Researcher: An aspartate sits in a loop of our target, a CheW-like domain-containing protein from Betaproteobacteria, just ahead of two leucines and facing a nanobody binder.

Target: MTPRDSSIESMMGAIDAGAEQAQALLLEYRRGHHVALPPHTVQDHLALTGLLDAPDAPYYCVGNMVWQGETLPVWDLNALLRAYADVKAPAASHVLVIAYQAVPGASLQYHALCAPAELPDIMVSDDMQCALPADSDLWPLIAISCFSHEGRAVPVLDTARLCLLRDA

Starting nanobody: QVQLQESGGGLVQAGGSLRLSCAASGNTSSIDLMGWYRQAPGKEREFVAGIYGDGTYYADSVKGRFTISRDNAKNTVYLQMNSLKPEDTAVYYCAALKLRPLKRYWGQGTQVTVSS

In silico complex, binder last:
């Protein structure tokens, strides 16, 4: 069994022993509902323009975009989490480009998520830790931890677990 | 491809119990997770309970009242629903999930109606 690490400390990288807080970026994927991302996984946050059609993509993919010469799929996290076939793609104003590694030490790969215009940051401490929300069967598969913020559970995403869901 | 068939729905008085069954057929060895969702009139479909690997997972609204279980020999998942409330009235859908690539399979649904 893996020793228990604070996900906040892992999310923020090398944190001093005795550090009480870590920075997290909040991604609102549905009104009033957020996930958290470690700042080092966030590569870019830009207006959604030039979205390319992806007609054979899964229902939670709203299209493709070109970023730094690379074509990235753009996923609607709300659609993914709701887990049924007739979920409409929401209107998103922005995209968030995130990085992941397929295995530890591999080259960085990139993926895009629908995002709002604002990407607030907060300081999170271990005493905010809480249980994952019980509103999606995917949370145990794609989140590494969870903290409570303003009366709601905020899962901390594992970008590799999330992004590798598309692989055969 | 996977086919799912629900059974066991019906009308029951508040405080009563029902047991739903979901039989899976087809390429069942590719299924990573099975579970139940429900949809009440005018509401979005919501997660109820899931079973994956050796673990179970429950929505907060049903925890302690509903129990999910599996009979691997029959490729069947069950949802035991106790202490039913009118709020539990919904169409209940069996779901199966294949990871990599993410694919979901749905049954046709079975109606559960809880009268007061």
């Amino acid at each position: 069994m893996t020793p228990r690490d604070s996900s906040i400390e892992s999310m923020m990288g090398a944190i001093d022993a005795g550090a009480e807080q870590a920075q997290a970026l909040l991604l609102e994927y549905r009104r009033g509902h957020h996930v958290a991302l470690p700042p080092h996984t966030v590569q870019d946050h830009l207006a959604l323009t030039g979205l390319l059609d992806a007609p054979d993509a899964p229902y939670y993919c709203v299209g493709n975009m070109v970023w730094q010469g690379e074509t990235l799929p753009v996923w609607d996290l709300n659609a993914l989490l709701r887990a049924y076939a007739d979920v409409k793609a929401p209107a998103a104003s922005h995209v968030l480009v995130i990085a992941y590694q397929a295995v530890p030490g591999a080259s960085l790969q990139y993926h895009a998520l629908c995002a709002p215009a604002e990407l607030p940051d907060i300081m999170v401490s271990d005493d905010m830790q809480c249980a994952l929300p019980a509103d999606s069967d995917l949370w145990p598969l794609i989140a590494i931890s969870c903290f409570s913020h303003e009366g709601r559970a905020v899962p901390v995403l594992d970008t590799a677990r999330l992004c590798l869901l598309r692989d055969a | 491809q996977v086919q799912l068939q629900e059974s066991g729905g019906g009308l029951v008085q508040a405080g009563g119990s029902l047991r739903l069954s979901c039989a899976a057929s087809g390429n069942t060895s590719s299924i990573d997770l099975m579970g139940w969702y429900r949809q009440a009139p005018g509401k979005e479909r919501e997660f109820v309970a899931g079973i994956y690997g050796d673990g179970t997972y429950y929505a907060d609204s049903v925890k302690g009242r509903f129990t999910i279980s599996r009979d691997n020999a029959k490729n069947t998942v069950y949802l035991q629903m106790n202490s039913l409330k009118p709020e539990d009235t919904a169409v209940y859908y069996c779901a199966a999930l294949k990871l990599r690539p993410l694919k979901r399979y749905w049954g046709q649904g079975t109606q559960v109606t809880v009268s007061s």

Modeller: That is the target's Asp137, near its Leu138 and Leu141. Numbering runs sequentially along each chain, without an antibody scheme. Every structure and binding verdict here is computed, not measured.

Researcher: Give me a call on the binder changes L33S+R100G: keep, cut, or indifferent?

Modeller: Cut; predicted binding worsens. Leu33 in CDR1 lay against the target's Asp137, and Arg100 in CDR3 against its Asp167. The variant has no reliable pose, so neither loss can be singled out.

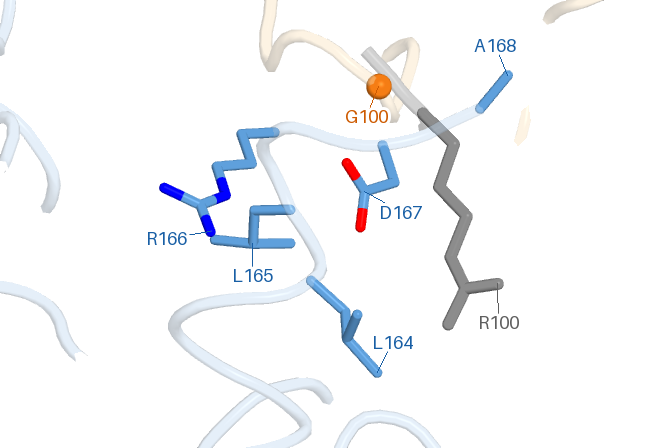
R100G near target Leu164 to Ala168, with the old side chain gray, the new orange and target residues blue. In every panel, a dashed line is a polar contact in that particular model; the text counts only contacts that most of the models share.

Researcher: Is L33S+L102I a stronger binder than the incumbent, or a weaker one?

Modeller: Stronger, by prediction, and it becomes the incumbent. Ser33 makes no lasting contact. In CDR3, Ile102 keeps leucine's packing with target Tyr60, Leu80 and Leu138, adding Leu165 and a backbone hydrogen bond to Tyr60. Its branching may suit this hydrophobic patch, though the changes share the credit.

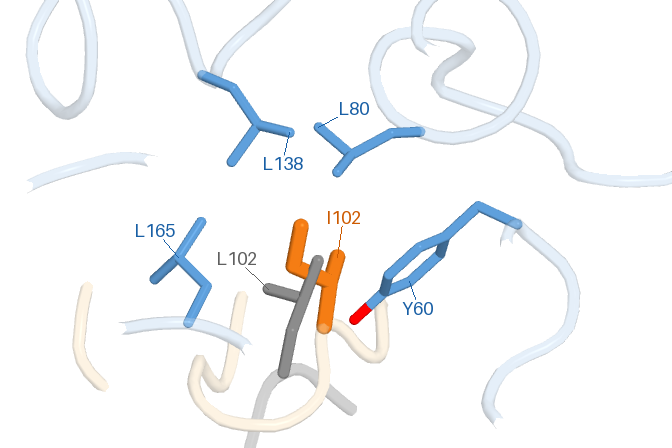
L102I with target Tyr60, Leu80, Leu138 and Leu165.

Researcher: Does L99I+R100G lose affinity?

Modeller: Yes, a large loss is predicted, with no dependable pose. In CDR3, Leu99 touched target Leu141 and Leu165, while Arg100 now hydrogen-bonded to the target's Leu164 backbone. Removing that tether may hurt in this setting.

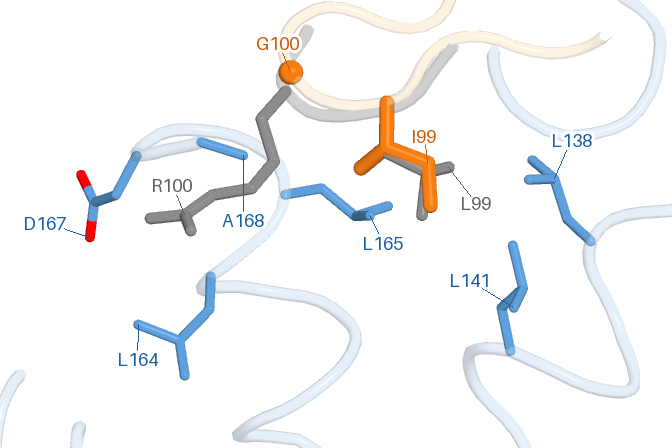
L99I+R100G amid target Leu138, Leu141, Leu164 and Leu165.

Researcher: Has Y52D+L97H improved binding over the incumbent?

Modeller: No, predicted binding declines steeply and the pose is uncertain. Tyr52 in CDR2 covered target Pro140 and Leu141 and hydrogen-bonded to the Asp137 backbone; CDR3's Leu97 met target Leu138. Polar replacements probably suit these greasy surfaces poorly, and Asp52 could repel the target's aspartate.

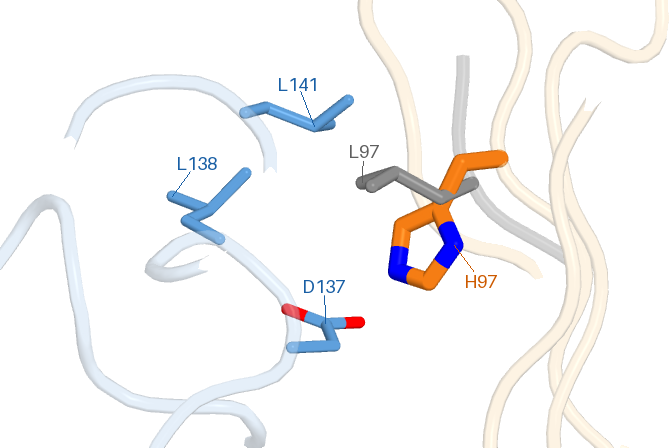
L97H, overlaid on the earlier pose, with target Asp137, Leu138 and Leu141.

Researcher: Keep or cut L97F+I102Q?

Modeller: Cut; modelled binding is far worse, without a credible pose. Both original side chains rested on target Leu138. Phenylalanine may crowd it, while glutamine brings an amide to the hydrophobic patch that Ile102 filled.

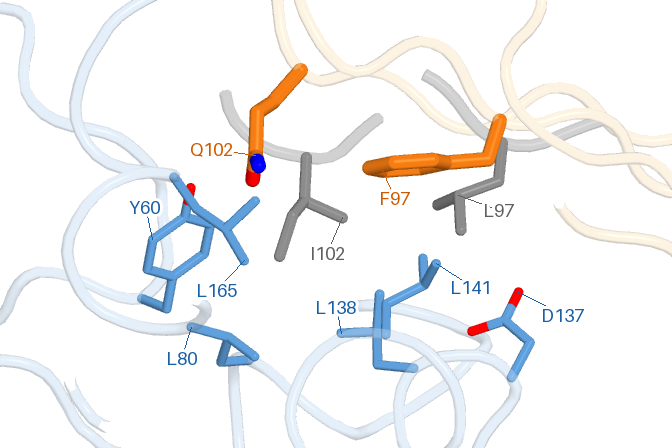
L97F+I102Q, overlaid on the earlier pose, with target Tyr60, Leu80 and Leu138.

Researcher: Stronger or weaker with Y52L+I102W?

Modeller: Much weaker, the prediction says, and no pose is convincing. Leucine lacks the ring and hydroxyl that Tyr52 offered the target's Asp137 loop. Tryptophan may be too bulky for Ile102's place between target Tyr60 and Leu80.

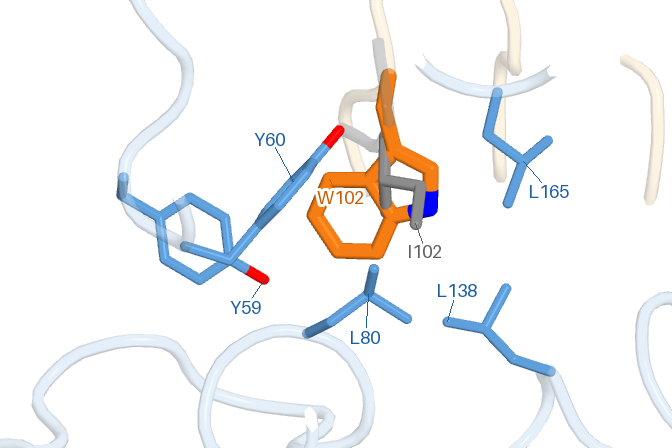
I102W, overlaid on the earlier pose, with target Tyr60, Leu80, Leu138 and Leu165.

Researcher: Does R100K+I102L cost affinity?

Modeller: Yes, heavily in the prediction, leaving no trustworthy pose. Lysine keeps the charge but may miss Arg100's bond to the target's Leu164 backbone. Leucine reverses the change that accompanied the hydrogen bond to target Tyr60. The contacts don't explain so large a drop from such mild changes.

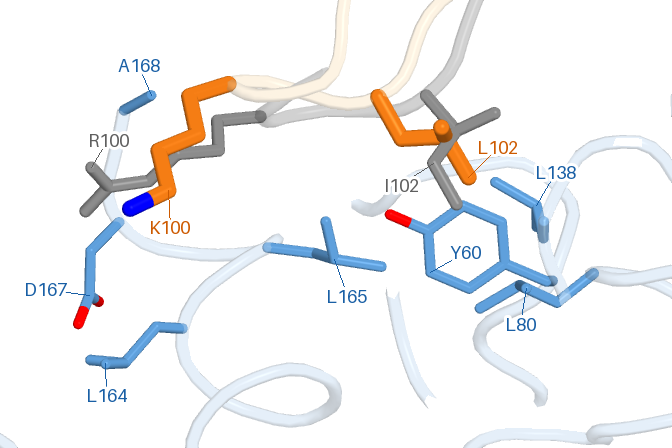
R100K+I102L with target Tyr60, Leu80, Leu164 and Leu165.

Researcher: Does Y52H+R100S improve on the incumbent?

Modeller: No, computed binding falls sharply, with the pose unresolved. Histidine offers less surface than Tyr52 to target Pro140 and Leu141, and serine lacks Arg100's reach toward target Leu164. Either could matter.

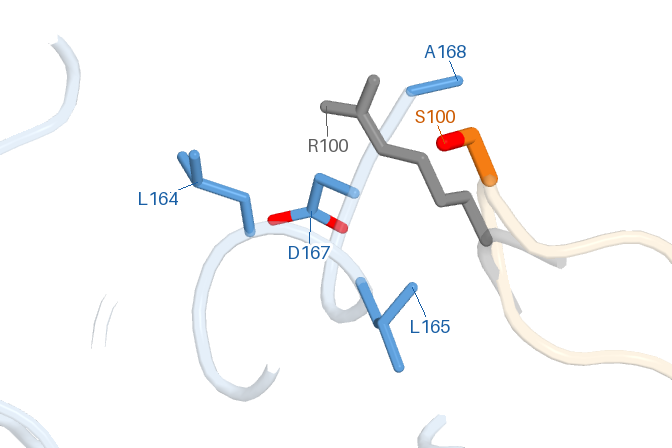
R100S near target Leu164, Leu165, Asp167 and Ala168.

Researcher: Your call on Y57Q+L99I?

Modeller: Keep; predicted binding improves, making this the incumbent. Tyr57 in CDR2 lay on target Leu132 and Pro140. Gln57 retains Pro140 and hydrogen-bonds to the target's Ser136 backbone, so a flexible amide plausibly suits this loop. Ile99 preserves leucine's contacts, showing it can be tolerated, although Ile102's bond to target Tyr60 lapses.

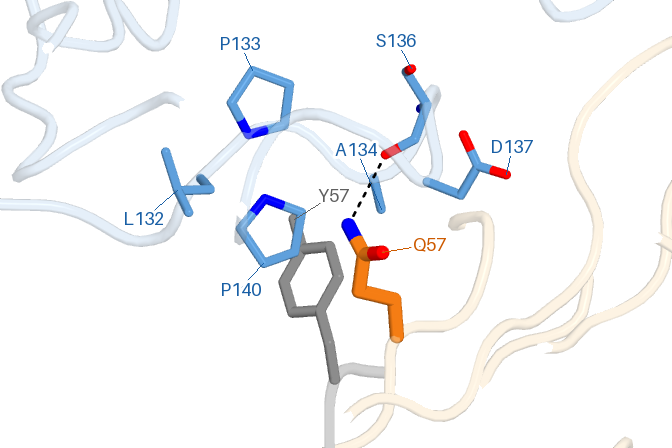
Y57Q with target Leu132, Pro133, Ser136 and Pro140.

Researcher: Is A59S+R100G stronger or weaker?

Modeller: Predicted stronger, so it takes over as incumbent. Position 59 in CDR2 only grazes target Ala134, before and after. Arg100 had by now become marginal, whereas Gly100 forms a backbone-to-backbone hydrogen bond with target Arg166. Binder Asp32 gains packing on target Leu141, and Ile102 recovers its bond to Tyr60. Glycine may let CDR3 settle closer, but its appearance in two losing steps suggests that context matters.

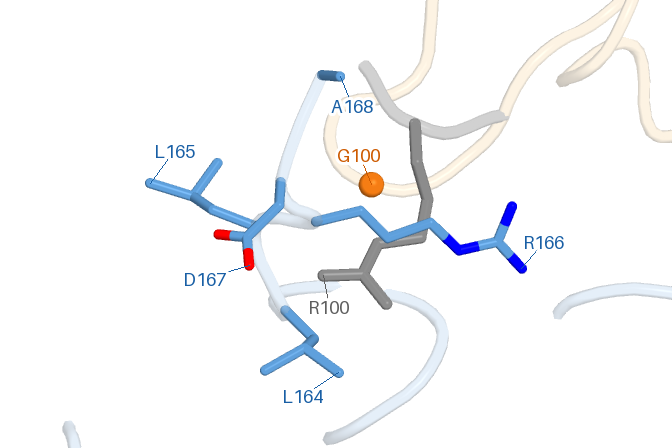
R100G beside target Leu164, Leu165, Arg166, Asp167 and Ala168.

Researcher: Is affinity lost with Y58I+R104G?

Modeller: Yes, the expected loss is large, and no firm pose emerges. Tyr58 in CDR2 merely brushed target Ala134. CDR3's Arg104 formed a salt bridge with target Asp137, bonded to the Leu80 backbone and packed against Ala83 and Leu138. Removing it is the likelier cause, though this step doesn't isolate it.

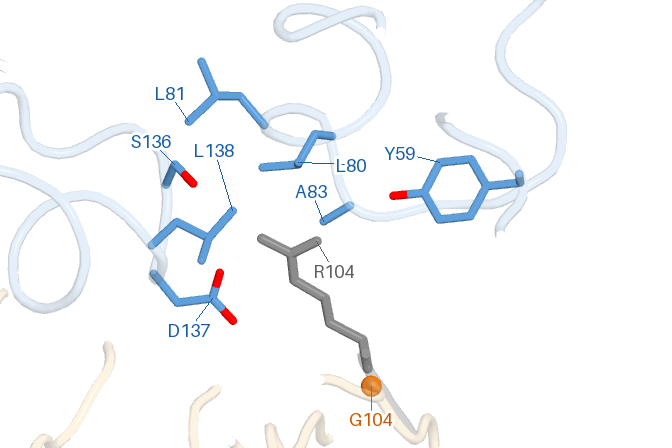
R104G, overlaid on the earlier pose, with target Leu80, Ala83, Asp137 and Leu138.

Researcher: Is binding improved by D32Q+Q57H?

Modeller: No, it declines greatly in the prediction. In CDR1, Gln32 still touches target Leu141 but forfeits Asp32's salt bridge with Arg166. His57 keeps the bond Gln57 was now making to the target's Pro133 backbone. Framework Tyr37 and Phe47 lose some contacts with the target's Asp137 loop. The missing charge pair is a plausible cause.

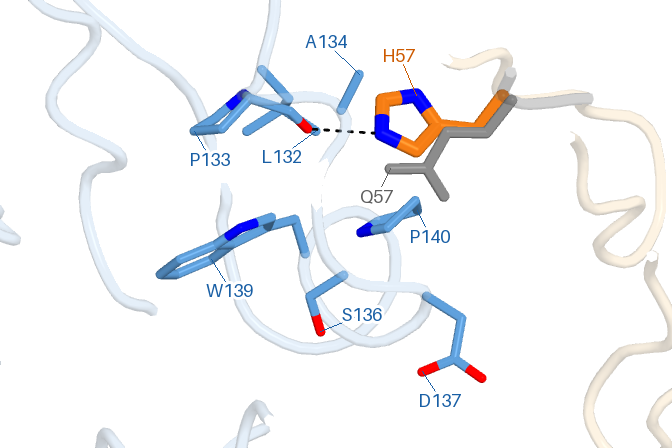
Q57H with target Leu132, Pro133 and Pro140.

Researcher: Keep or cut L97P+R104K?

Modeller: Cut; predicted binding is far poorer, with no secure pose. Leu97 spanned target Asp137, Leu138 and Leu141, and proline could both lose that coverage and bend CDR3. Lysine stays positive but may not bridge target Asp137 and Leu80 as arginine's broad guanidinium group did.

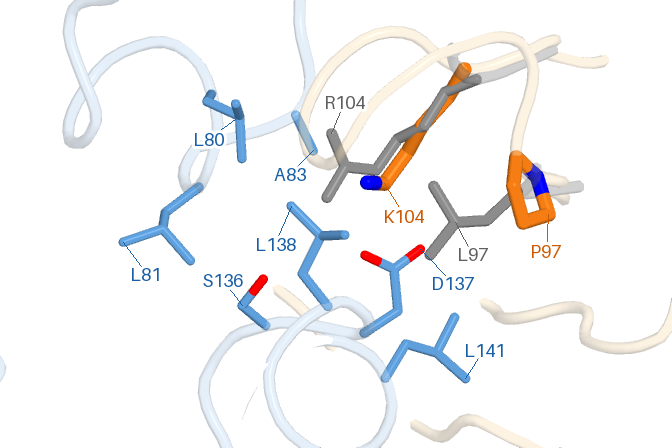
L97P+R104K, overlaid on the earlier pose, with target Leu80, Asp137, Leu138 and Leu141.

Researcher: Which way does D32V+P101D go, stronger or weaker?

Modeller: Far weaker, as modelled. Val32 keeps target Leu141 but cannot pair with Arg166. In CDR3, Asp101 scarcely reaches target Leu165, where proline packed. Binder Ile99 also leaves Leu141, and Ile102 loses its Tyr60 bond. Both the lost salt bridge and a looser loop may contribute.

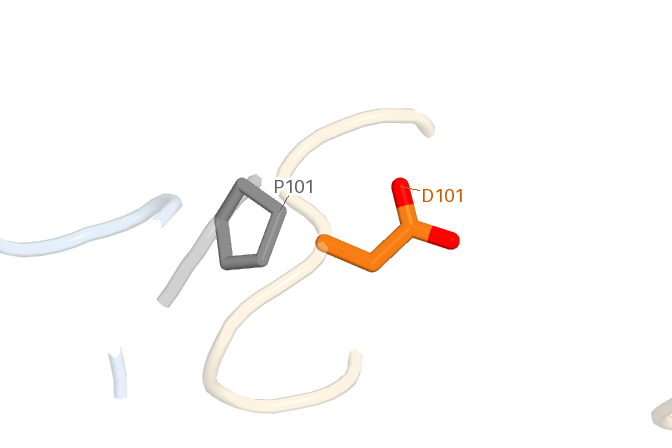
P101D, with the old binder laid onto the new pose and no target residue near enough to draw.

Researcher: Does L97Y+G100L give up affinity?

Modeller: Yes, a great deal by prediction. Tyr97 keeps leucine's contacts and adds a hydrogen bond to target Asp137, but Leu100 loses glycine's backbone bond with Arg166. The pose shifts, taking binder Tyr52 and Gln57 off target Pro140. The extra bulk may displace the binder, outweighing one new bond.

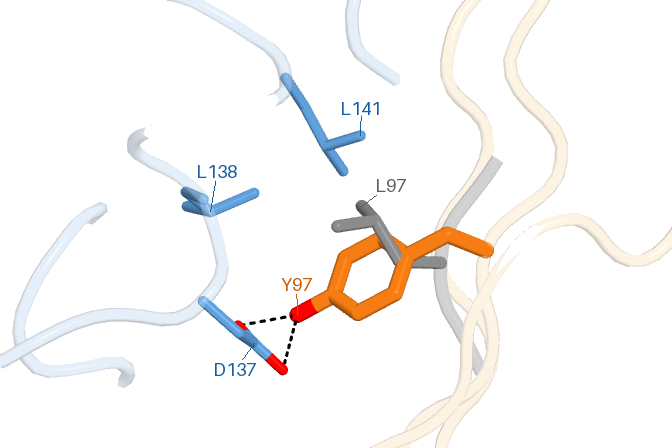
L97Y with target Asp137, Leu138 and Leu141, the old binder laid onto the new pose.

Researcher: Compared with the incumbent, does G100E+I102F improve binding?

Modeller: No, predicted binding declines. Glu100 holds no stable contact. Phe102 fills the same hydrophobic patch, adds target Leu165 and takes over the backbone bond with Arg166, but the Tyr60 bond goes, as does binder Pro101's packing on Leu165. A ring evidently can fit, perhaps by rearranging the loop.

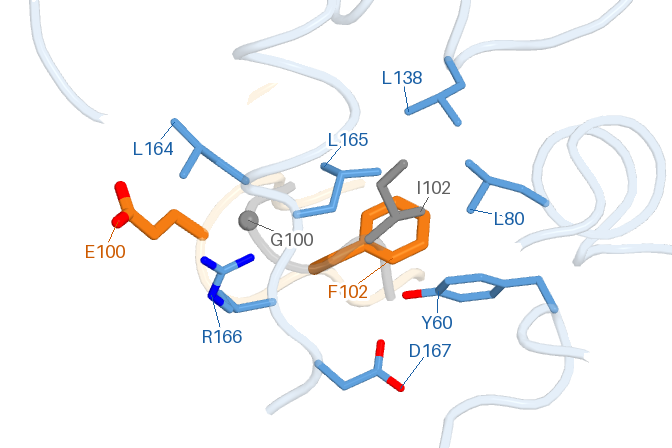
G100E+I102F with target Tyr60, Leu80, Leu138, Leu165 and Arg166.

Researcher: Which design is best overall?

Modeller: The one carrying L33S+Y57Q+A59S+L99I+R100G+L102I. It is predicted to bind far better than the start, with a confidently modelled interface.

Final nanobody: QVQLQESGGGLVQAGGSLRLSCAASGNTSSIDSMGWYRQAPGKEREFVAGIYGDGTQYSDSVKGRFTISRDNAKNTVYLQMNSLKPEDTAVYYCAALKIGPIKRYWGQGTQVTVSS

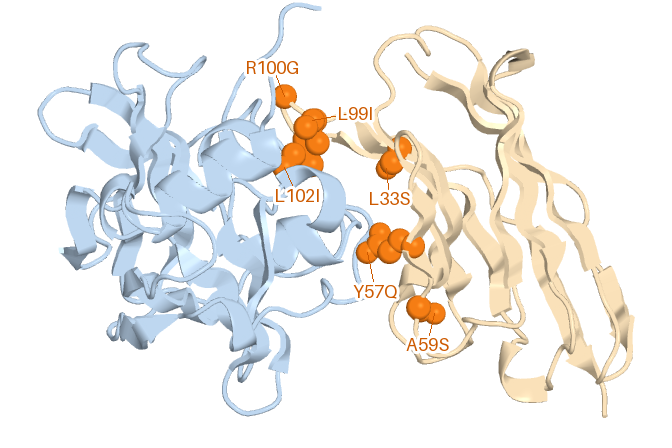
The final complex, target pale blue and binder pale orange, with side chains that differ from the start as orange spheres.

Researcher: What does this target want from a binder?

Modeller: The predictions favor surrounding target Asp137 with the binder's Arg104 for a salt bridge, Tyr37 for hydrogen bonds and Phe47 for packing. Framework Arg45 and Trp106 rest on target Tyr84, while binder Glu44 and Asp32 pair with target Arg82 and Arg166.

They favor medium aliphatic side chains on the hydrophobic surface: binder Leu97 and Ile99 over target Leu141, and Ile102 against Tyr60, Leu80 and Leu138. Binder Pro101 covers target Leu165, and Gly100, in this final setting, bonds to the Arg166 backbone. At target Pro140, they favor the binder's aromatic Tyr52 beside hydrogen-bonding Gln57.

They disfavor neutralizing binder Asp32, replacing Arg104 or Tyr52, and putting polar or bulky residues at 97 and 102. Since changes came in pairs, these preferences remain inferences about each position.